# Editing a minibinder against a hydrogenase maturation protease

The target was a hydrogenase maturation protease from Pseudomonadota, or possibly one domain of it.

Target sequence: MPLPPVLVLACGNPSRGDDALGPLLLERLQNWLDGAGLAAGFELIGDFQLQIEHALDLVGRHLVLFIDAGEQTAAPYVFRQARAAGAGAASPSTHALSPEAVLAVLPRIDHEAPPPAFVLCVRGESFALGEGLSAAASSHADAAFELLQFLCRAAERDVWLTRLGAGE

Starting binder: MEIYEVIEMPEEEFDDFLPELVEKLREIKEQNKERSGVRVRVNIQEEEDGDRDRVRIILFEDERNPEELFRR

Modelled complex:
């Protein structure tokens, strides 16, 4: 099977309130891609946090989208570009890696430039263990999902660049 | 959970080891590419022992986790 050209990597812990935003959006996106007949162009990966092994998932991709939730993120979401961080970004002292740190691993193991990468960070209000999704986060997720549908209908770098700063 | 390898080194050697670590992960992932439901993972632990810092790197097979819910 050919490698899907677009990787969507969502992070979050569904048991910690609004940290469920990433997993939630990934599940909604999978269902929508299937129904829209677009699923073959995408690989969807979920995890609690970004780790070094995720760098291998980036190899050979045309586009990468990272999805997570943030309490400090402007509501409803922020859509931005990610670029590989400088040397030493994948430090053992860091429990979770940033998208920039994961991207920085690729030049160490491959001669090719990192794929174009983007981050969709959705505003969450509360991240307490055992809580469900807040009403505000549910609203923010609806707005973010409209962006996801647009991005996935036209999965091209130049199209995604036109949407930088959406939601702000 | 199955452990594939445990690697220990002084912390200052970790950055230089990173390309080899990723190559090891690539090899293990290739060896397991036909097994559905298996994820190859890395756990990195820092240890402080007297005047030196060390890292322990554990390459292991992960059991099912929440992300398996998105597999179709």
């Amino acid at each position: 099977m050919p490698l899907p050209p677009v990787l969507v990597l969502a992070c979050g812990n569904p048991s910690r309130g609004d940290d469920a935003l990433g997993p939630l959006l990934l599940e909604r996106l999978q269902n929508w891609l299937d129904g829209a007949g677009l699923a073959a162009g995408f690989e969807l990966i979920g995890d609690f946090q970004l780790q070094i092994e995720h760098a291998l998932d980036l190899v050979g991709r045309h586009l990468v989208l990272f999805i997570d939730a943030g309490e400090q993120t402007a509501a409803p979401y922020v859509f931005r570009q990610a670029r590989a961080a400088g040397a030493g970004a994948a430090s053992p002292s860091t429990h979770a890696l940033s998208p920039e740190a994961v991207l920085a691993v690729l030049p160490r193991i491959d001669h090719e430039a990192p794929p174009p990468a983007f981050v969709l960070c959705v505003r969450g209000e509360s991240f307490a263990l055992g809580e469900g999704l807040s009403a505000a986060a549910s609203s923010h997720a609806d707005a973010a999902f409209e962006l996801l549908q647009f991005l996935c209908r036209a999965a091209e770098r130049d199209v995604w660049l036109t949407r930088l700063g959406a939601g702000e | 959970m199955e452990i594939y390898e445990v690697i220990e080194m002084p912390e200052e050697e970790f950055d230089d080891f990173l390309p080899e670590l990723v190559e090891k992960l690539r090899e293990i992932k290739e060896q397991n590419k036909e097994r559905s439901g298996v994820r190859v993972r890395v756990n990195i632990q820092e240890e402080e022992d007297g005047d030196r810092d060390r890292v322990r790197i554990i390459l292991f097979e992960d059991e099912r986790n929440p992300e398996e819910l998105f597999r179709r």

All structures and binding outcomes here were predicted by computer, and none was measured experimentally.

1. The first variant carried P19Y, P66L and R72Q. Pro19, in the binder's first helix, lay against target Arg108, while loop residues Pro66 and Arg72 had no lasting contact. It was a poorer predicted binder than the starting design, which remained the incumbent. The variant could not be placed reliably on the target, leaving the cause unclear.

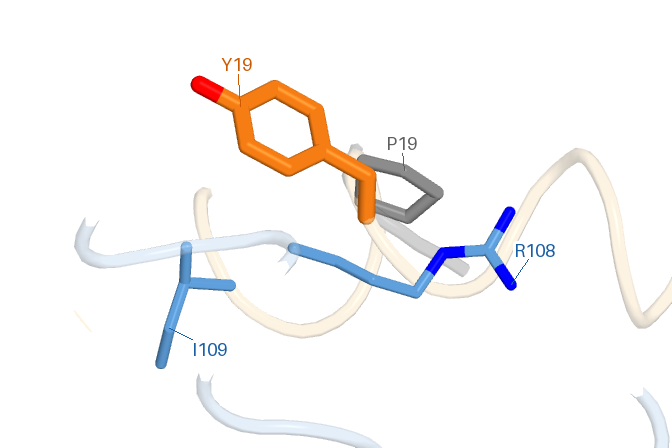
P19Y near target Arg108 and Ile109, with the old side chain gray, the new one orange and the target's residues blue. These views use one predicted model apiece and draw its polar contacts as dashes; the description keeps to bonds found in a majority of the models.

2. Next came D15K, E67D and F70N. The binder's helical Asp15 held target Arg108 through a salt bridge and a backbone hydrogen bond, and its loop residues Glu67 and Phe70 rested on target Gly46 and Pro23, respectively. Predicted binding was reduced, and again no dependable pose emerged. A lysine facing Arg108 might be repelled, but that is only a guess.

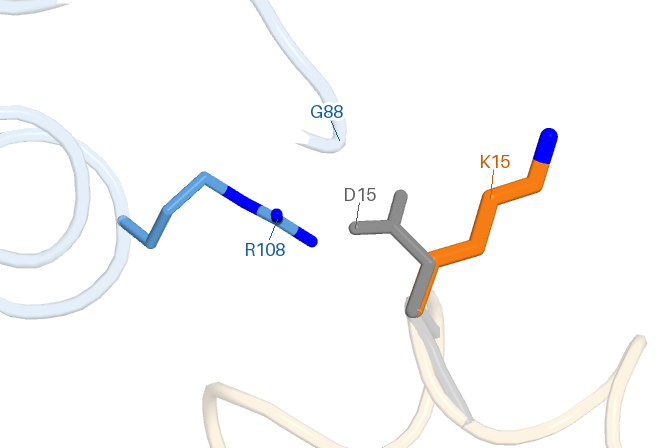
D15K with target Gly88 and Arg108, the variant overlaid on the earlier pose.

3. E11W, P19D and F70L replaced binder residues touching target Pro92, Arg108 and Pro23, respectively. This variant came out behind in the prediction. Its placement was too uncertain to show which edit mattered.

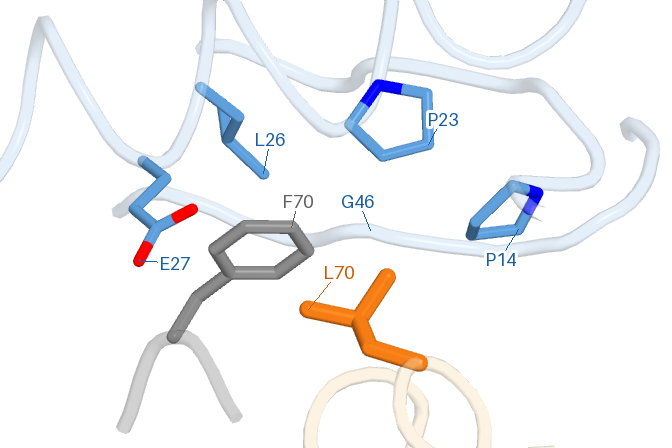
F70L with target Pro14, Pro23, Leu26, Glu27 and Gly46, the variant overlaid on the earlier pose.

4. K29R changed a helical lysine paired with target Asp57, and E63A changed a loop residue with no steady partner. Predicted binding was greatly improved, and the variant became the incumbent. Arg29 kept the salt bridge, hydrogen-bonded to the backbone of target Glu53 and leaned on target Leu56, which binder Arg26 now also reached. Arginine's long, flat guanidinium end probably suited this mixed acidic and greasy surface, although Ala63, still without contacts, may have contributed.

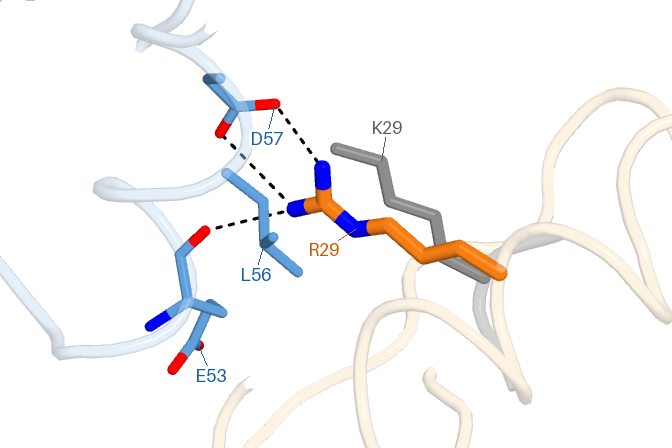
K29R beside target Glu53, Leu56 and Asp57.

5. R26L altered the helical arginine lying on target Leu56, while R41N altered a residue of the binder's second strand that bridged target Asp47 and Glu53. The variant was far inferior by the score. Leu26 still met Leu56, but Asn41 engaged nothing, and the pose moved, pulling binder Leu18 off target Ile52 and binder Val22 off Leu56. A short, neutral side chain cannot make salt bridges, so R41N was the likelier culprit.

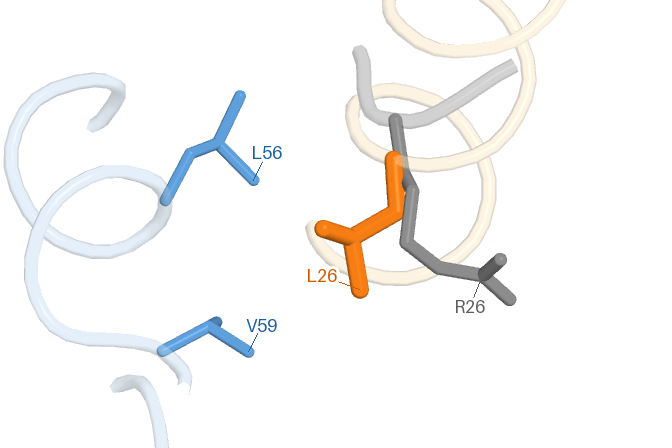
R26L with target Leu56 and Val59.

6. R39L, I44L and E46D all lay in the second strand. Arg39 paired with target Asp47, Ile44 covered target Ile52 and Pro92, and Glu46 sat against target Pro92 and Ser93, hydrogen-bonding to the serine's backbone. Together the edits were expected to hurt. Leu44 preserved its packing, but Leu39 lost the salt bridge and the shorter Asp46 only grazed Pro92. The lost polar contacts plausibly accounted for the decline.

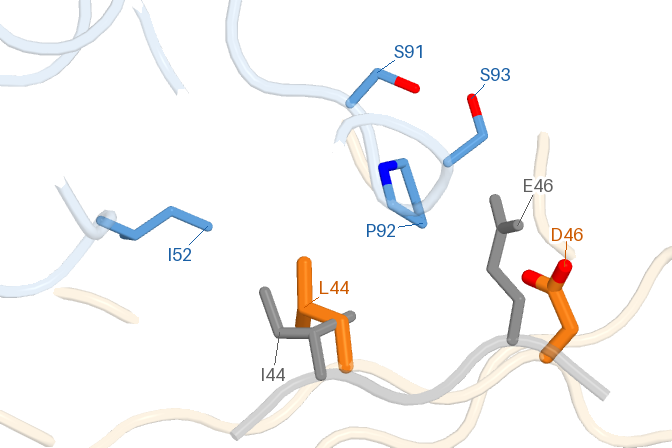
I44L and E46D with target Ile52, Ser91, Pro92 and Ser93.

7. This variant combined D16G, V22A and L69A. In the binder's helix, Asp16 brushed target Arg108 and Val22 packed against target Leu56 and Ile109; in the loop, Leu69 skimmed target Pro14 and Gly46. It was a poorer predicted binder. The pose changed, Ala22 retained only Ile109, and the other edited residues lost touch. Alanine probably underfilled the hydrophobic patch, and glycine may have loosened the helix.

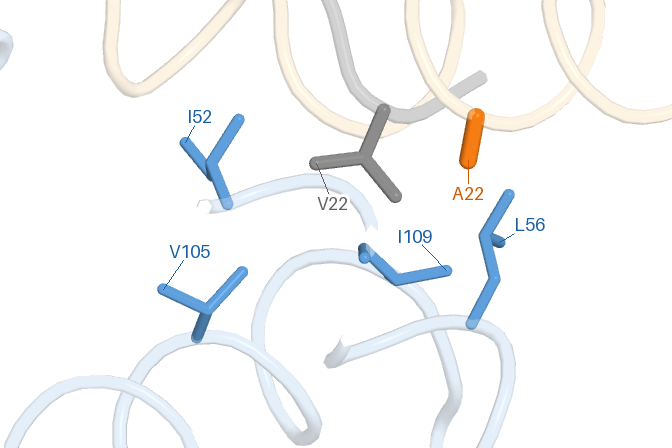
V22A among target Ile52, Leu56, Val105 and Ile109.

8. D15M and D16K replaced the binder's aspartates beside target Arg108, and E46Q replaced its glutamate on target Pro92 and Ser93. The prediction put this variant behind the incumbent. Met15 kept the backbone hydrogen bond and reached target Gly88 but gave up the salt bridge, Lys16 had no partner, and Gln46 lost the hydrogen bond to Ser93. That last loss, or the added positive charge near Arg108, may have been responsible.

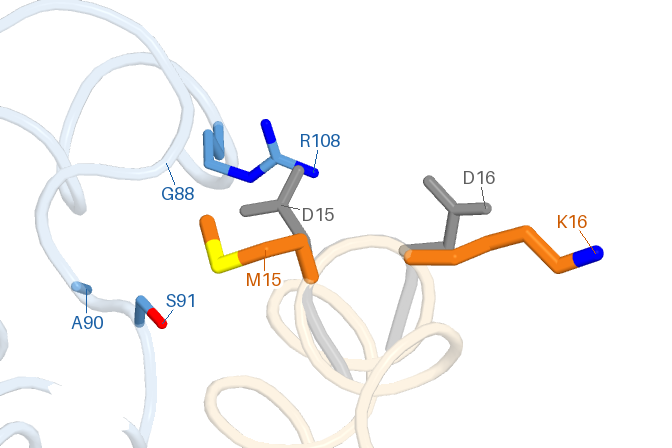
D15M and D16K with target Gly88, Ala90, Ser91 and Arg108.

9. V22F, S36P and R41K were tried together. Val22 sat on target Leu56 and Ile109, Ser36 was a loop residue without contacts, and Arg41 bridged target Asp47 and Glu53. The result was a better predicted binder and became the incumbent. As the pose adjusted, Phe22 spread across target Ile52, Glu53, Ala55, Leu56, Val105 and Ile109, while Lys41 maintained the salt bridges and Pro36 stayed clear. Binder Leu18 moved from Ile52 to target Arg108, and binder Arg29 lost its hydrogen bond to Glu53. The aromatic ring, filling a largely hydrophobic patch between target helices, was the most plausible source of the gain, though it was not tested alone.

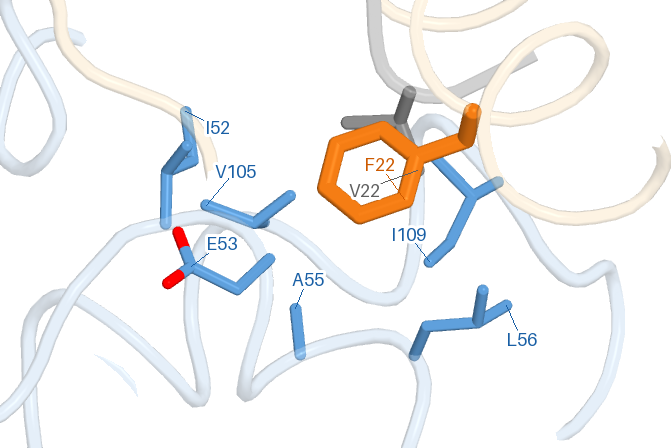
V22F among target Ile52, Glu53, Ala55, Leu56, Val105 and Ile109.

10. V42I, I44L and E46P changed the second strand. Val42 lay on target Ile52 and Glu53, with a backbone hydrogen bond to the latter, and Ile44 covered target Ile52 and Pro92. Glu46 by now touched only Pro92. Superior by the score, this variant took over as the incumbent. Ile42 and Leu44 kept their partners, Pro46 made only glancing contact, and binder Phe14 and Leu25 gained target Ile52 and Leu56, respectively. Snugger packing around Ile52 may explain the benefit, and Glu46 no longer had a hydrogen bond to lose.

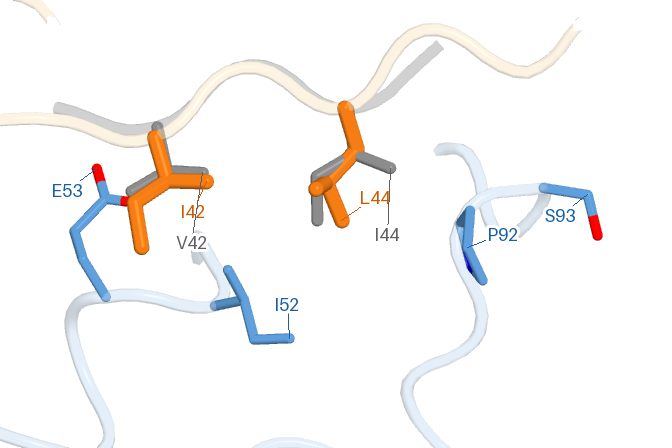
V42I and I44L with target Ile52, Glu53, Pro92 and Ser93.

11. F22L changed the ring in the hydrophobic patch, R26V the arginine on target Leu56, and F70S the loop residue now resting on target Gly46. Predicted binding was reduced. Leu22 fell short of target Ile52, Ala55 and Val105, Val26 stayed on Leu56, and Ser70 made no contact. Binder Arg29 also let go of Leu56 and target Asp57. Leucine, although hydrophobic, seemed too small to substitute for the ring.

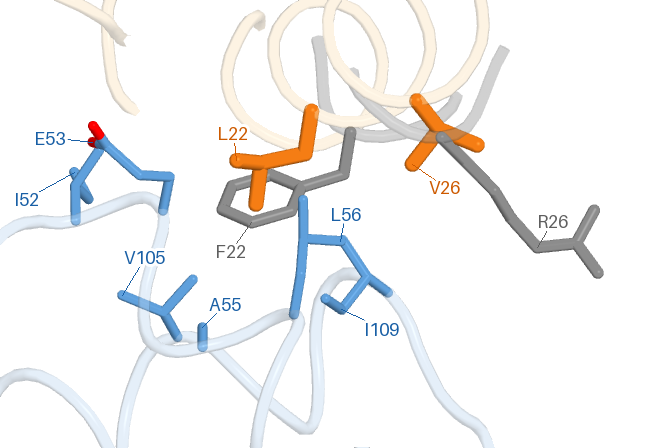
F22L and R26V with target Ile52, Glu53, Ala55, Leu56, Val105 and Ile109.

12. D15L and L18I altered helical residues touching target Arg108, and F70L altered the contact with target Gly46. Predicted binding was essentially unchanged, so the incumbent stayed. Leu15 and Ile18 both lay against Arg108, the backbone hydrogen bond from binder position 15 survived, and Leu70 lost contact. The salt bridge was apparently dispensable, or offset by the new packing and a hydrogen bond from binder Glu11 to target Ser91.

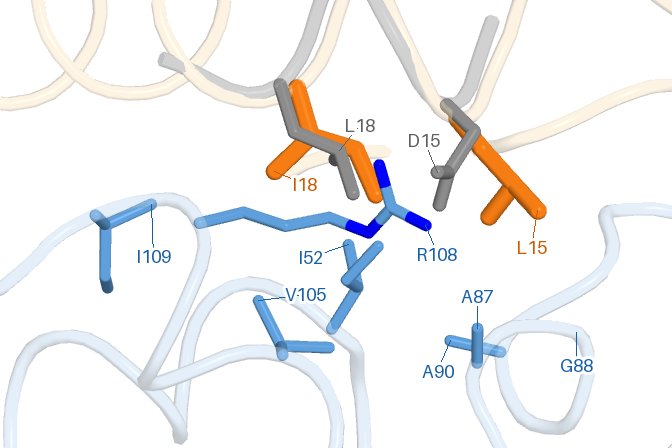
L18I and D15L with target Ile52, Gly88, Val105, Arg108 and Ile109.

13. D16A, P19L and F22H all fell in the helix. Asp16 now formed a salt bridge with target Arg108, Pro19 grazed that arginine, and Phe22 filled the hydrophobic patch. The variant came out far behind in the prediction. In a displaced pose, His22 touched only target Val59 and Ile109, Leu19 met Ile109, and Ala16 touched nothing. Binder Ile42 also left target Ile52. The smaller, polar imidazole was probably a poor match for the greasy site, though the lost salt bridge may have added to the cost.

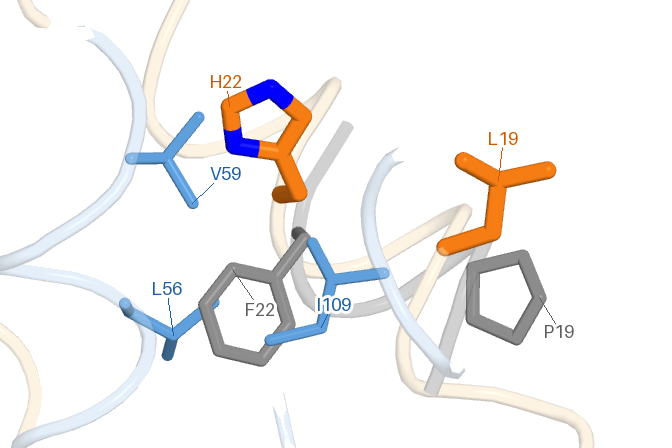
F22H and P19L with target Leu56, Val59 and Ile109, the old binder overlaid on the new pose.

14. D15A and F70R revisited the binder's partners for target Arg108 and Gly46. The variant was level with the incumbent by the score and was not kept. Ala15 retained just the backbone hydrogen bond, and Arg70 had no stable contact, suggesting that neither original side chain contributed much in this pose.

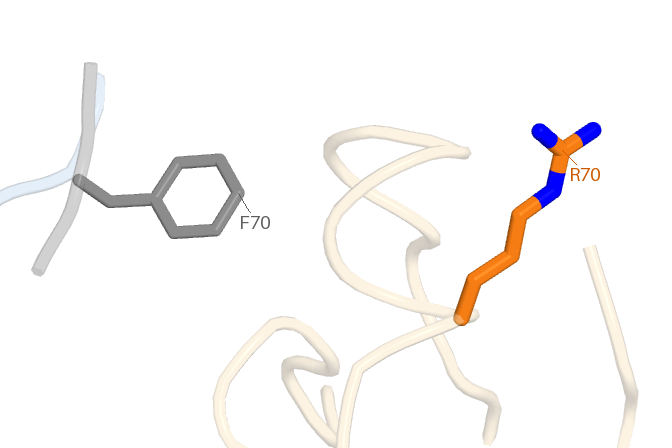
F70R, with the old binder overlaid on the new pose and no target residue near enough to draw.

15. R29V, K41R and R72P came next. Arg29 engaged target Leu56 and Asp57, Lys41 bridged target Asp47 and Glu53, and the terminal Arg72 brushed target Gln30 and Leu44. Predicted binding hardly moved, and the incumbent stood. Arg41 kept the salt bridges, Val29 only skimmed Leu56, and Pro72 was free of the target. Binder Arg39 picked up Asp57, perhaps compensating for the missing Arg29.

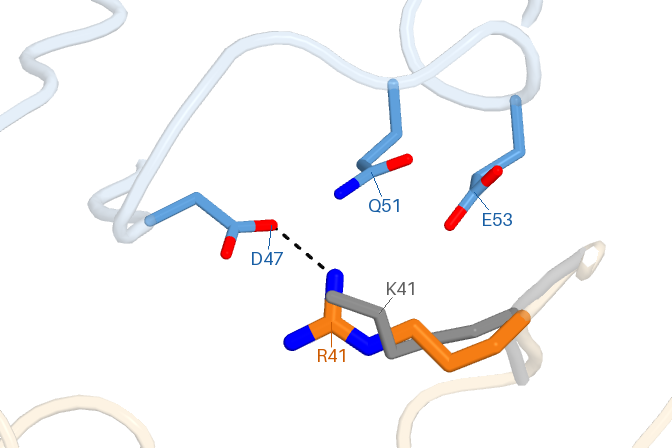
K41R with target Asp47, Gln51 and Glu53.

16. L69Y, F70R and R72Q changed the binder's tail, where Leu69 rested on target Pro14, Phe70 on target Gly46, and Arg72 lightly on target Gln30 and Leu44. The edits were expected neither to help nor to hurt, and were left out. Tyr69 and Arg70 lost contact, Gln72 grazed target Leu26, and binder Lys41 lost its bridge to target Glu53. The tail appeared to matter little.

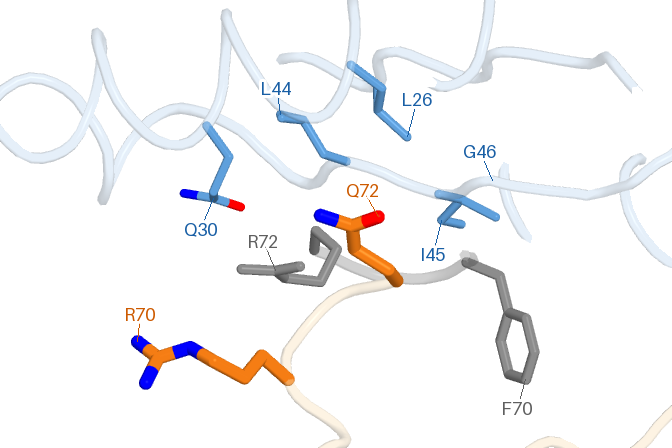
F70R and R72Q with target Leu26, Gln30, Leu44, Ile45 and Gly46, the old binder overlaid on the new pose.

The best design was variant 10, carrying V22F, K29R, S36P, R41K, V42I, I44L, E46P and E63A. It was a far better predicted binder than the starting design, with a confidently modelled interface.

Final binder: MEIYEVIEMPEEEFDDFLPELFEKLREIREQNKERPGVRVKINLQPEEDGDRDRVRIILFEDARNPEELFRR

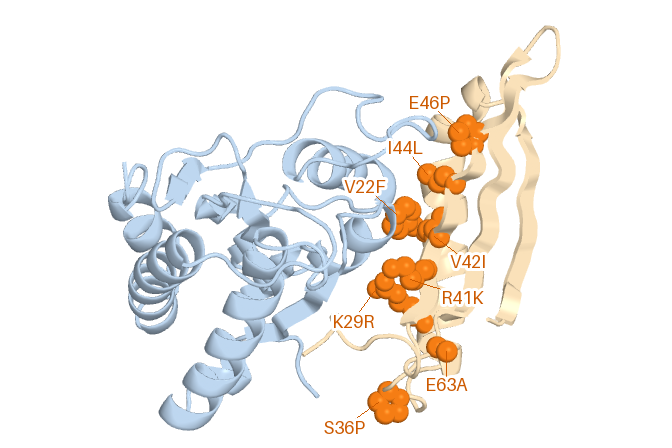
The final complex, with the target pale blue, the binder pale orange and side chains that differ from the start as orange spheres.

For this target, the predictions favor a large, nonpolar aromatic at binder position 22, covering the patch around target Ile52, Leu56, Val105 and Ile109. They favor hydrophobic support from binder Phe14, Leu25, Ile42 and Leu44 across target Ile52, Leu56 and Pro92. Around that core, the target's acids appear to want long, basic side chains: lysine or arginine at binder position 41 for Asp47 and Glu53, and an arginine within reach of Asp57, supplied here by position 29.

Near target Arg108, binder position 15 tolerated leucine or alanine, which kept its backbone hydrogen bond, and the tail was also permissive once the core was established. The predictions argue against a smaller or polar residue at binder position 22, a short neutral one at 41 and, more tentatively, lysine at 15 or 16. Because edits always came in groups, each of these preferences remains an inference.